# Mutating a minibinder against endolysin

The target is endolysin: MQPSRACFDLVAKFEGFRAHAYLCPAGVWTVGYGFTKGVKKGDAITKDQADARLAHELDDFADGVKKLVKVPLKQCQLDAIVSFAFNVGVGALRESTLLKLLNAGNYAGAADQFTRWNKAGGKVLPGLVTRRAAEKEMFLSC

The starting minibinder is: DDDDADDILSKAAKKDPAAFKRLFHRLAPKAVEEVKGVNPEKQKRLVSLFKQGMAAKTPEEKKRVTREFFSLYVEMEALQ

Modelled complex:
Amino acid sequence: MQPSRACFDLVAKFEGFRAHAYLCPAGVWTVGYGFTKGVKKGDAITKDQADARLAHELDDFADGVKKLVKVPLKQCQLDAIVSFAFNVGVGALRESTLLKLLNAGNYAGAADQFTRWNKAGGKVLPGLVTRRAAEKEMFLSC
Amino acid sequence: DDDDADDILSKAAKKDPAAFKRLFHRLAPKAVEEVKGVNPEKQKRLVSLFKQGMAAKTPEEKKRVTREFFSLYVEMEALQ
């Protein structure tokens, strides 16, 4: 089982697509879904190229997630966890109470854990609150 | 307990440098844009903290810089 189109759409929504390299306020050239490696002024990426790279990255994240999860997952549950791990990192998932509850067969408890992951730099960020709520909703949608 | 895990930048700083860079690069430029025009000197500090965070080598430096960044951001947001 690999991430579905729903996972891709959720991640793409929150990451945002830019076809042409732009210089963020801190002077880092960026293109696509937040790609920075090797990006220079004047670089461009097509939607198809960015989508293919994002889909490949999500498949890689799914491989990492599946190594950690020891219980059956429905498609919507895999999709939600992959979106979460893509954002916070597979390492953070590995150490999480979310994963511990999930592997204990407590799917409802695991779902409740998504909304705890809403801070960056000591501050609750509205964008993270929204993203976590969407991931929880997806986890529970099937 | 995963109190540090509730802070996604702090957790990534410790365990996953690639995730830290991706996440901070996604969050910080939006924050800078949202508060531009509030205070030119604070804006320069905010950009400097972003650059420091992207260049940081240790989890401790990453954590310190991101906490300073978002503390300043919230201060500037409150002023508009």
């Amino acid at each position: 089982m690999q991430p579905s189109r729903a996972c891709f759409d959720l991640v793409a929504k929150f990451e945002g697509f830019r076809a042409h390299a732009y210089l963020c306020p801190a002077g880092v050239w960026t293109v696509g879904y937040g790609f920075t490696k090797g990006v220079k002024k004047g670089d461009a990426i097509t939607k198809d190229q960015a989508d293919a790279r994002l889909a490949h990255e999500l498949d890689d994240f799914a491989d990492g997630v599946k190594k950690l999860v020891k219980v059956p997952l429905k498609q919507c549950q895999l999709d939600a966890i992959v979106s979460f791990a893509f954002n916070v990192g597979v390492g953070a998932l590995r150490e999480s109470t979310l994963l511990k509850l999930l592997n204990a067969g407590n799917y409802a408890g695991a779902a409740d854990q998504f909304t705890r992951w809403n801070k960056a730099g000591g501050k609750v960020l509205p964008g993270l609150v929204t993203r976590r709520a969407a991931e929880k909703e997806m986890f529970l949608s099937c | 307990d995963d109190d540090d895990a509730d802070d996604i930048l702090s957790k990534a700083a410790k365990k996953d440098p690639a995730a830290f860079k991706r996440l901070f690069h996604r969050l910080a430029p939006k924050a800078v844009e949202e508060v531009k025009g509030v205070n030119p000197e604070k804006q320069k500090r905010l950009v400097s903290l972003f650059k420091q965070g992207m260049a940081a080598k240790t989890p401790e430096e990453k954590k310190r810089v991101t906490r300073e960044f978002f503390s300043l951001y919230v201060e500037m947001e409150a002023l508009q």

Structures and outcomes alike are computed, so each verdict comes from a prediction rather than an experiment.

1. What happens when we change the binder's lysine 15 to histidine and leucine 23 to histidine? The pair is predicted to be deleterious. In the parent sequence, Lys15 in the first helix rests against target Glu95, and Leu23 in the second against target Asn87. The mutant cannot be placed reliably, so its contacts cannot explain the result. Neither mutation is kept.

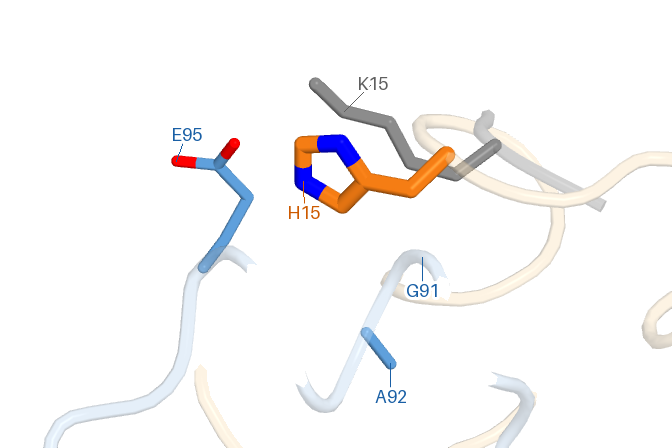
Lysine 15 to histidine, with the old side chain in gray, the new one in orange, and target Gly91, Ala92 and Glu95 in blue. Throughout, dashed lines are the polar contacts of just the one model drawn; some don't hold up in repeat predictions, and the text doesn't count them.

2. How do aspartate 7 to serine and aspartate 16 to tyrosine fare together? The calculation disfavors them, and the parent sequence stays. Asp7, in the binder's opening loop, lies along target Lys119 to Gly121 and hydrogen bonds to the backbone of Gly121 and Gly122, while binder Asp16 only grazes the target. Serine may be too short for those bonds, but the mutant's placement is uncertain and either mutation could be responsible.

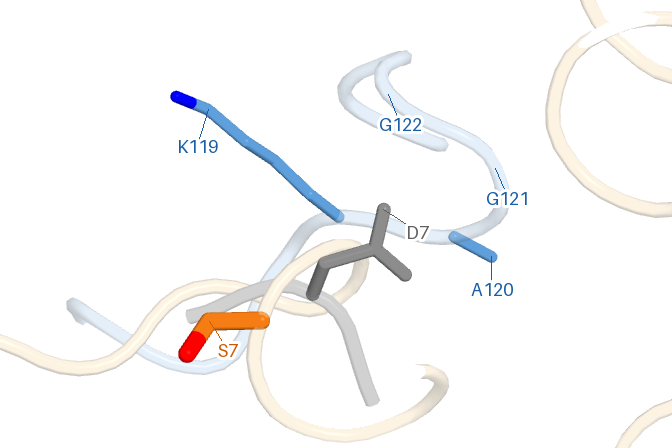
Aspartate 7 to serine, overlaid on the parent's pose beside target Lys119 to Gly122.

3. What about aspartate 6 to glycine with leucine 23 to isoleucine? The modelled interaction gets much stronger, and this mutant becomes the parent sequence. Binder Asp6 makes a salt bridge with target Arg116, whereas Gly6 forms backbone hydrogen bonds with the main chain of target Asn118 and Lys119. Position 23 switches from the target's polar Asn87 to Val88, a natural partner for a hydrophobic side chain. Either change could outweigh the packing lost elsewhere.

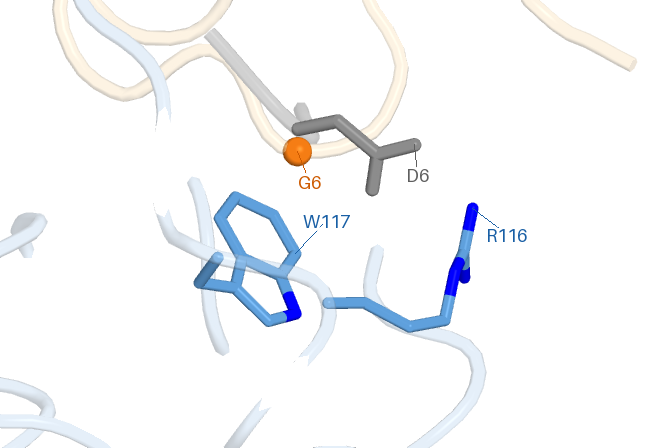
Aspartate 6 to glycine, near target Arg116 and Trp117.

4. Does proline 29 to leucine make a difference? It is predicted to be beneficial and is carried forward. Pro29, in the binder's second helix, touches target Cys24; leucine keeps that contact and also reaches target Tyr22. Covering more nonpolar surface plausibly explains the gain, though neighbors shift too: binder Arg26 now meets target Gly34, while binder His25 and Lys30 give up some contact.

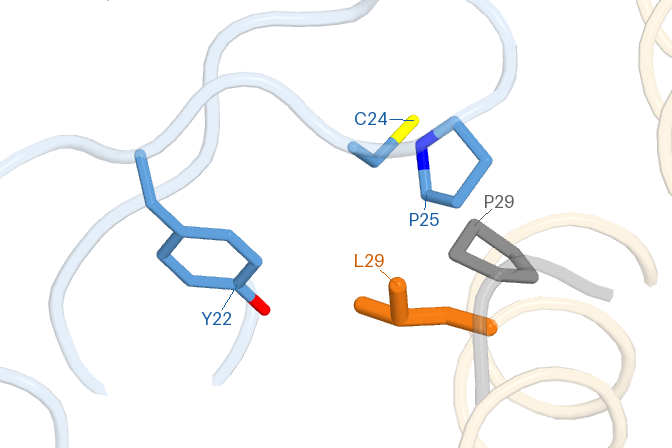
Proline 29 to leucine, beside target Tyr22, Cys24 and Pro25.

5. What follows from glycine 6 to aspartate plus arginine 67 to lysine? This mutant is predicted to be harmful and is set aside. Binder Asp6 regains its salt bridge to target Arg116 but loses the backbone bonds to Asn118 and Lys119. Position 67, in the fourth helix, only brushes target Gly121 with either side chain. The loop is the likelier cause, although this pair alone cannot establish that.

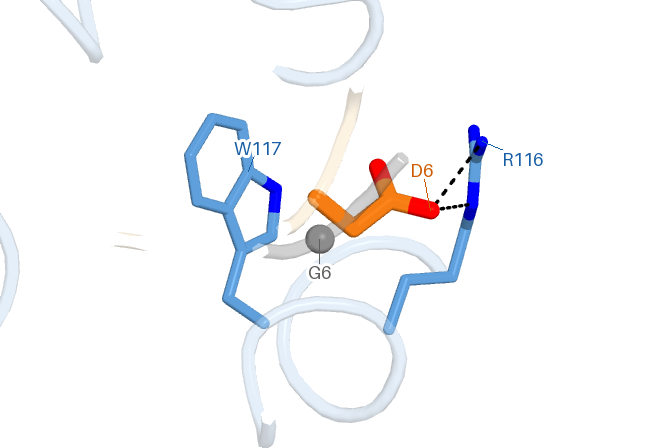
Glycine 6 to aspartate, with target Arg116 and Trp117.

6. And glycine 6 to asparagine with lysine 15 to histidine? The predicted effect is neutral, so the parent sequence stands. Binder Asn6 keeps the backbone bonds to target Asn118 and Lys119 while leaning on Arg116. Like glycine, asparagine readily adopts unusual backbone angles, which may matter here. Binder His15 gives up lysine's salt bridge to target Glu95, but contacts Gly91 and Glu95 and hydrogen bonds through its backbone to target Arg94.

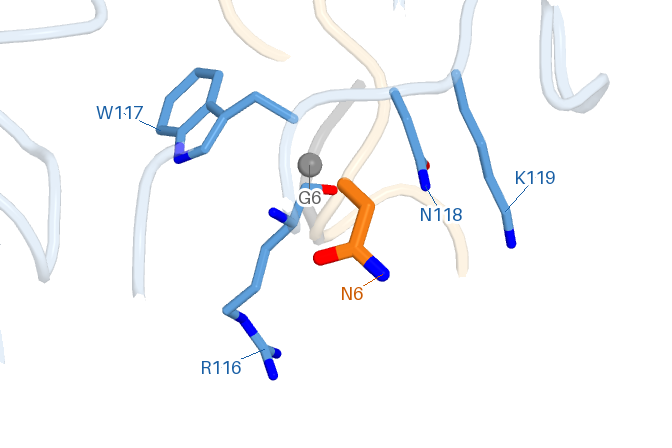
Glycine 6 to asparagine, alongside target Arg116 to Lys119.

7. What does glycine 6 to aspartate do alone? The modelled interaction gets weaker, and glycine stays. Again the binder trades its backbone bonds with target Asn118 and Lys119 for a salt bridge to Arg116, and now no other mutation shares the blame. Since asparagine also touches Arg116 yet keeps those bonds, the inference is that backbone pairing is worth more here than the charge pair.

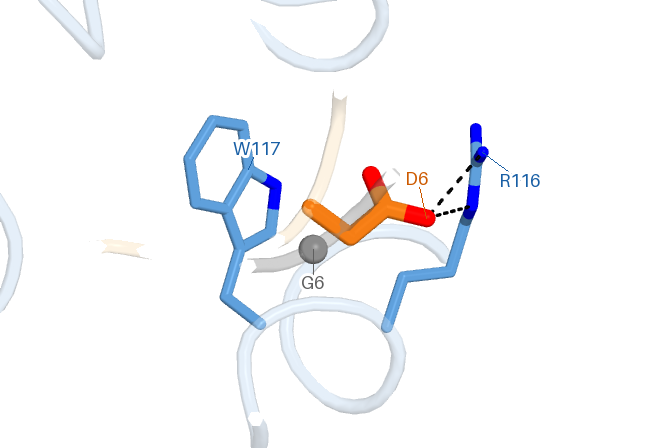
Glycine 6 to aspartate as a single mutation, near target Arg116 and Trp117.

8. How does the first helix respond to lysine 11 to proline? The mutation is predicted to be harmless, but brings no gain and is not kept. Binder Lys11 forms a salt bridge with target Glu95, while proline sits against target Ala92 and Trp117. The nonpolar contact may offset the lost charge pair, and proline is often tolerated near the start of a helix.

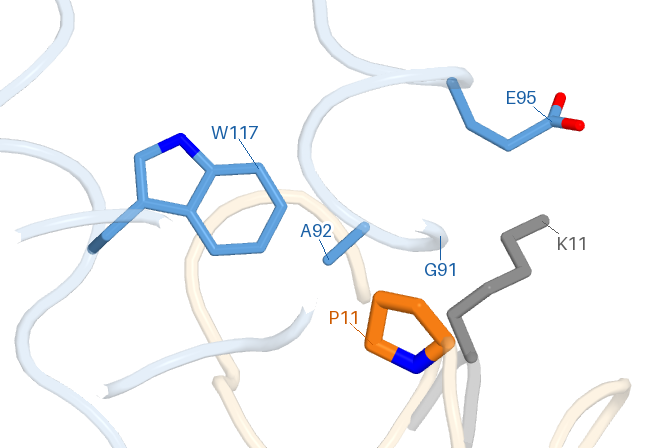
Lysine 11 to proline, among target Gly91, Ala92, Glu95 and Trp117.

9. What comes of phenylalanine 50 to tyrosine and valine 74 to glutamine? The pair is disfavored by the calculation and dropped. In the binder's third helix, either ring covers target Cys24, Pro25 and Ala26. In the fourth, Gln74 keeps valine's contact with target Lys123 and adds a hydrogen bond to the backbone of Val124. Both mutations add polarity at packing sites, and binder His25 stops packing against target Thr30, but the contacts offer no clear cause.

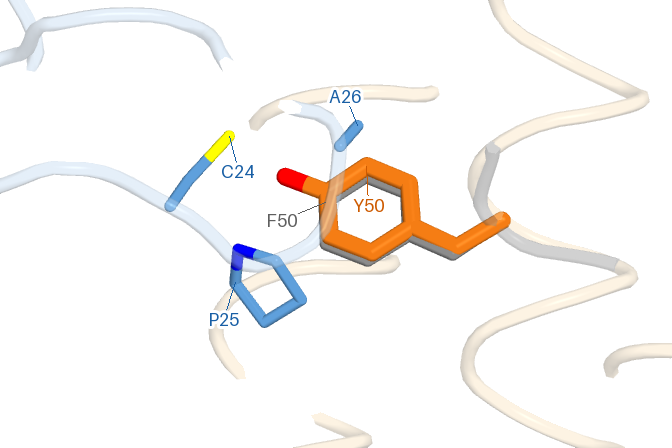
Phenylalanine 50 to tyrosine, facing target Cys24, Pro25 and Ala26.

10. Where do aspartate 7 to asparagine and leucine 29 to proline lead? They are predicted to be strongly deleterious, leaving the parent sequence in place. Binder Pro29 loses target Tyr22, undoing the gain of mutant 4. Binder Asn7 still bonds to the backbone of target Gly121 but lets go of Gly122 and Lys119. A carboxylate may suit those backbone NH groups better than an amide does, though its share of the loss is not isolated.

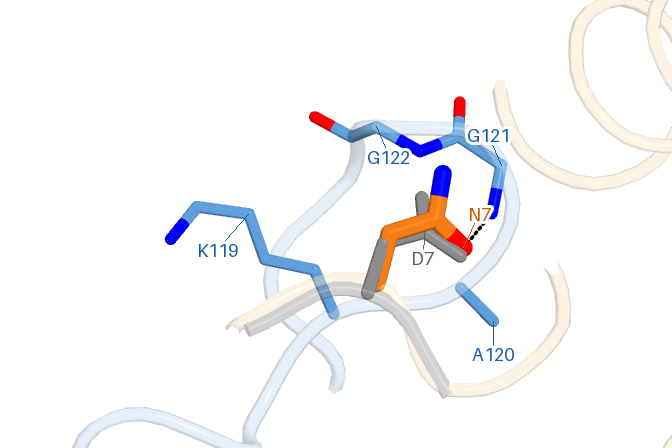
Aspartate 7 to asparagine, next to target Lys119 to Gly122.

11. What is the effect of aspartate 4 to serine with alanine 5 to glutamine? The modelled interaction is about unchanged, and neither is retained. Position 4 of the binder's loop has no lasting contact either way. Ala5 only skims the target, whereas glutamine reaches target Ser96 and Trp117 and hydrogen bonds with Glu95 and Thr97. Those contacts may merely repay the cost of ordering a flexible side chain and stripping its water.

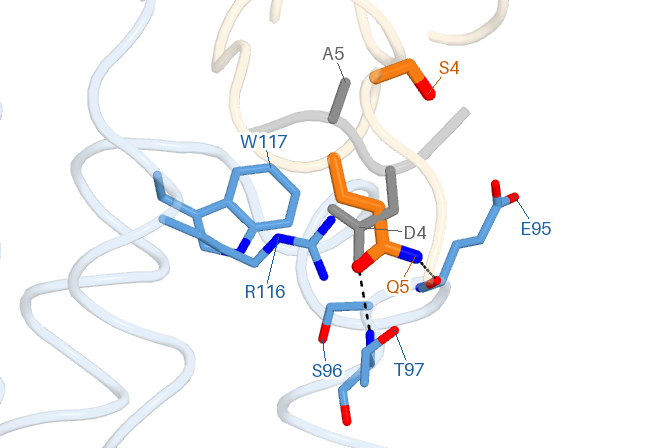
Aspartate 4 to serine and alanine 5 to glutamine, with target Glu95 to Thr97, Arg116 and Trp117.

12. How does isoleucine 8 to phenylalanine compare? It is predicted to be neutral, so isoleucine remains. Both side chains occupy the hydrophobic patch formed by target Val88, Trp117 and Leu128. With the larger ring, binder positions 6 and 8 lose their backbone bonds to the target, while binder Ala5 gains contact with target Arg116 and Trp117. The loop appears to settle into a different but comparable arrangement.

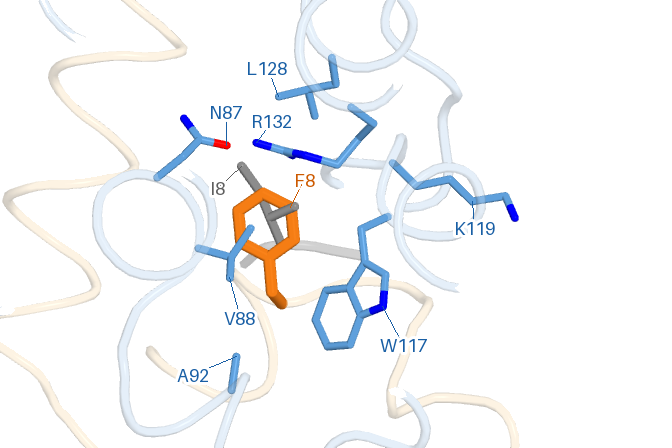
Isoleucine 8 to phenylalanine, among target residues including Val88, Trp117, Lys119 and Leu128.

13. What about leucine 29 to lysine together with glutamate 77 to leucine? The calculation favors this mutant, which becomes the parent sequence. Binder position 29 leaves target Tyr22 and Cys24 to lie against Thr30. In the binder's fourth helix, Glu77 has no stable partner, but Leu77 meets target Pro126, whose ring suits a nonpolar neighbor. That added contact is an appealing explanation, although neither mutation is tested alone.

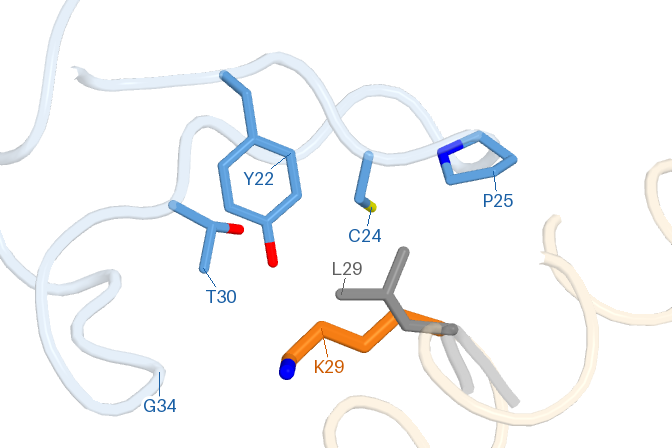
Leucine 29 to lysine, near target Tyr22, Cys24, Pro25, Thr30 and Gly34.

14. Does valine 47 to tryptophan change the picture? The calculation has no real preference, and valine stays. From the binder's third helix, both side chains touch target Pro25. The much larger ring finds no further partner, and binder Arg26 loses its bond to the backbone of target Gly34, so extra bulk seems to buy little here.

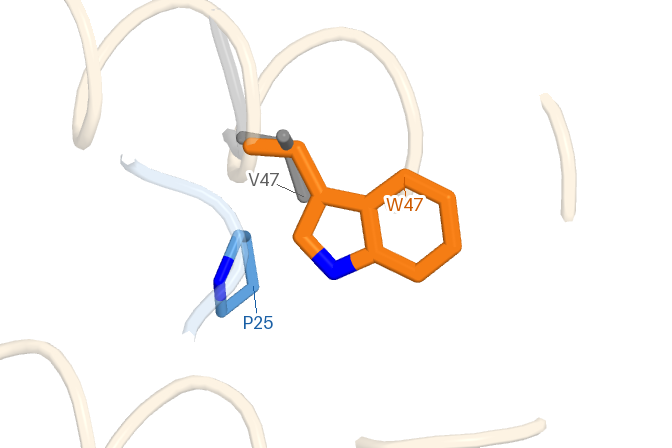
Valine 47 to tryptophan, beside target Pro25.

15. How do isoleucine 23 to leucine and leucine 77 to serine fare? The modelled interaction gets much weaker, and both are discarded. Binder Leu23 still touches target Val88 but also meets Asn87, while the small, polar Ser77 loses target Pro126. Binder Arg22 and Arg26 also lose, respectively, packing against target Phe61 and a bond to Gly34. A shifted second helix and the missing nonpolar contact could both contribute.

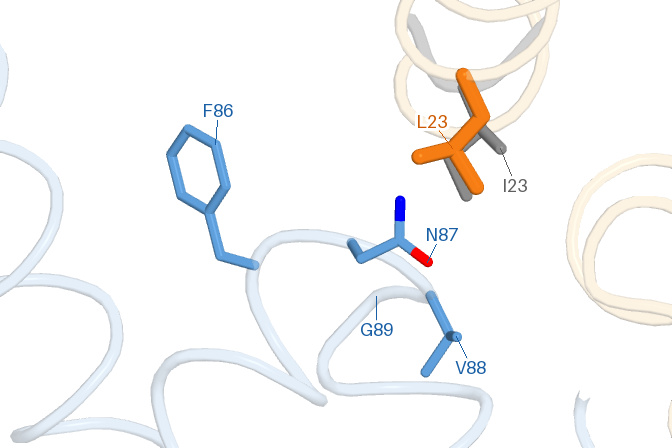
Isoleucine 23 to leucine, alongside target Phe86 to Gly89.

16. What happens with isoleucine 8 to aspartate and isoleucine 23 to leucine? The pair is predicted to be very harmful and is not kept. Binder Asp8 leaves target Val88, Trp117 and Leu128 and loses the backbone bond to Lys119, while neighboring loop residues lose bonds too. Binder Leu23 moves from target Val88 to Asn87. Burying a charge in a hydrophobic patch is costly, which probably dislodges the loop, though leucine may share the blame.

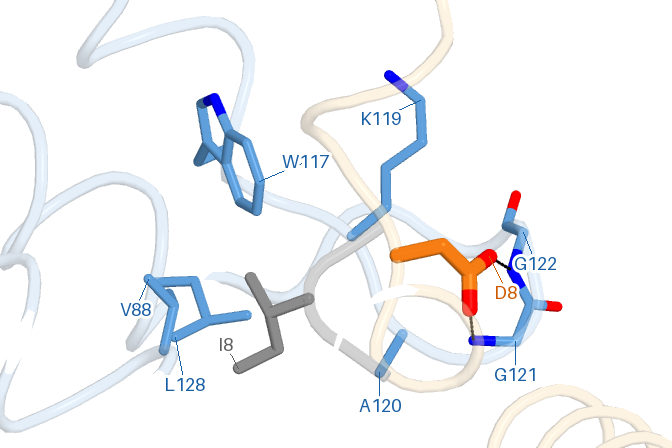
Isoleucine 8 to aspartate, with target Val88, Trp117, Lys119 to Gly122 and Leu128.

The best design overall is mutant 13, which is predicted to be far better than the start and has a confidently modelled interface. Relative to the start, it carries aspartate 6 to glycine, leucine 23 to isoleucine, proline 29 to lysine and glutamate 77 to leucine.

Its sequence is: DDDDAGDILSKAAKKDPAAFKRIFHRLAKKAVEEVKGVNPEKQKRLVSLFKQGMAAKTPEEKKRVTREFFSLYVEMLALQ

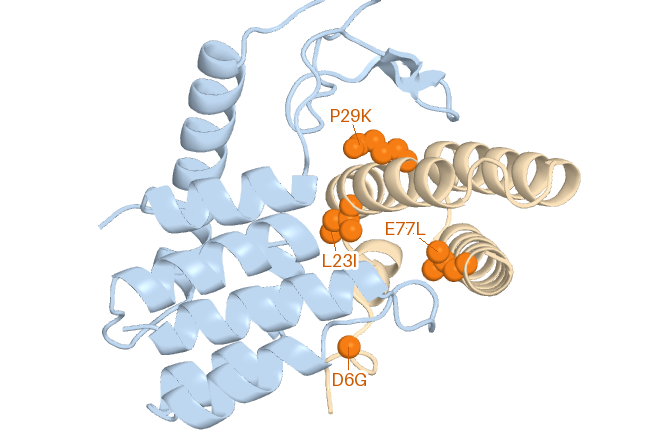
The final complex, with the target in pale blue, the binder in pale orange and side chains that differ from the start as orange spheres.

Against this target, the predictions favor a binder loop that pairs with the backbone of target Asn118 and Lys119. Glycine suits binder position 6, and asparagine appears tolerated. Binder Asp7 bonds to the target's Gly121 and Gly122, and position 8 takes a hydrophobic side chain, isoleucine or phenylalanine, against target Val88, Trp117 and Leu128.

Along the binder's second helix, the favored designs place isoleucine 23 against target Val88, while the unvaried Arg22, His25 and Arg26 make polar contacts with target Phe86, Thr30 and Glu15. At position 29, leucine is preferred to proline, and lysine does well in combination with Leu77. The later helices supply nonpolar cover: Phe50 over target Cys24 to Ala26, Phe70 against target Leu125, Val74 beside target Lys123 and Leu77 on target Pro126.

The predictions disfavor aspartate at binder position 6, despite its salt bridge. On the evidence of paired mutations only, they also argue against a charge at 8, replacing Asp7, leucine at 23, and more polar residues at 50, 74 or 77. Extra bulk at 47 and extra hydrogen bonds from position 5 bring no predicted gain.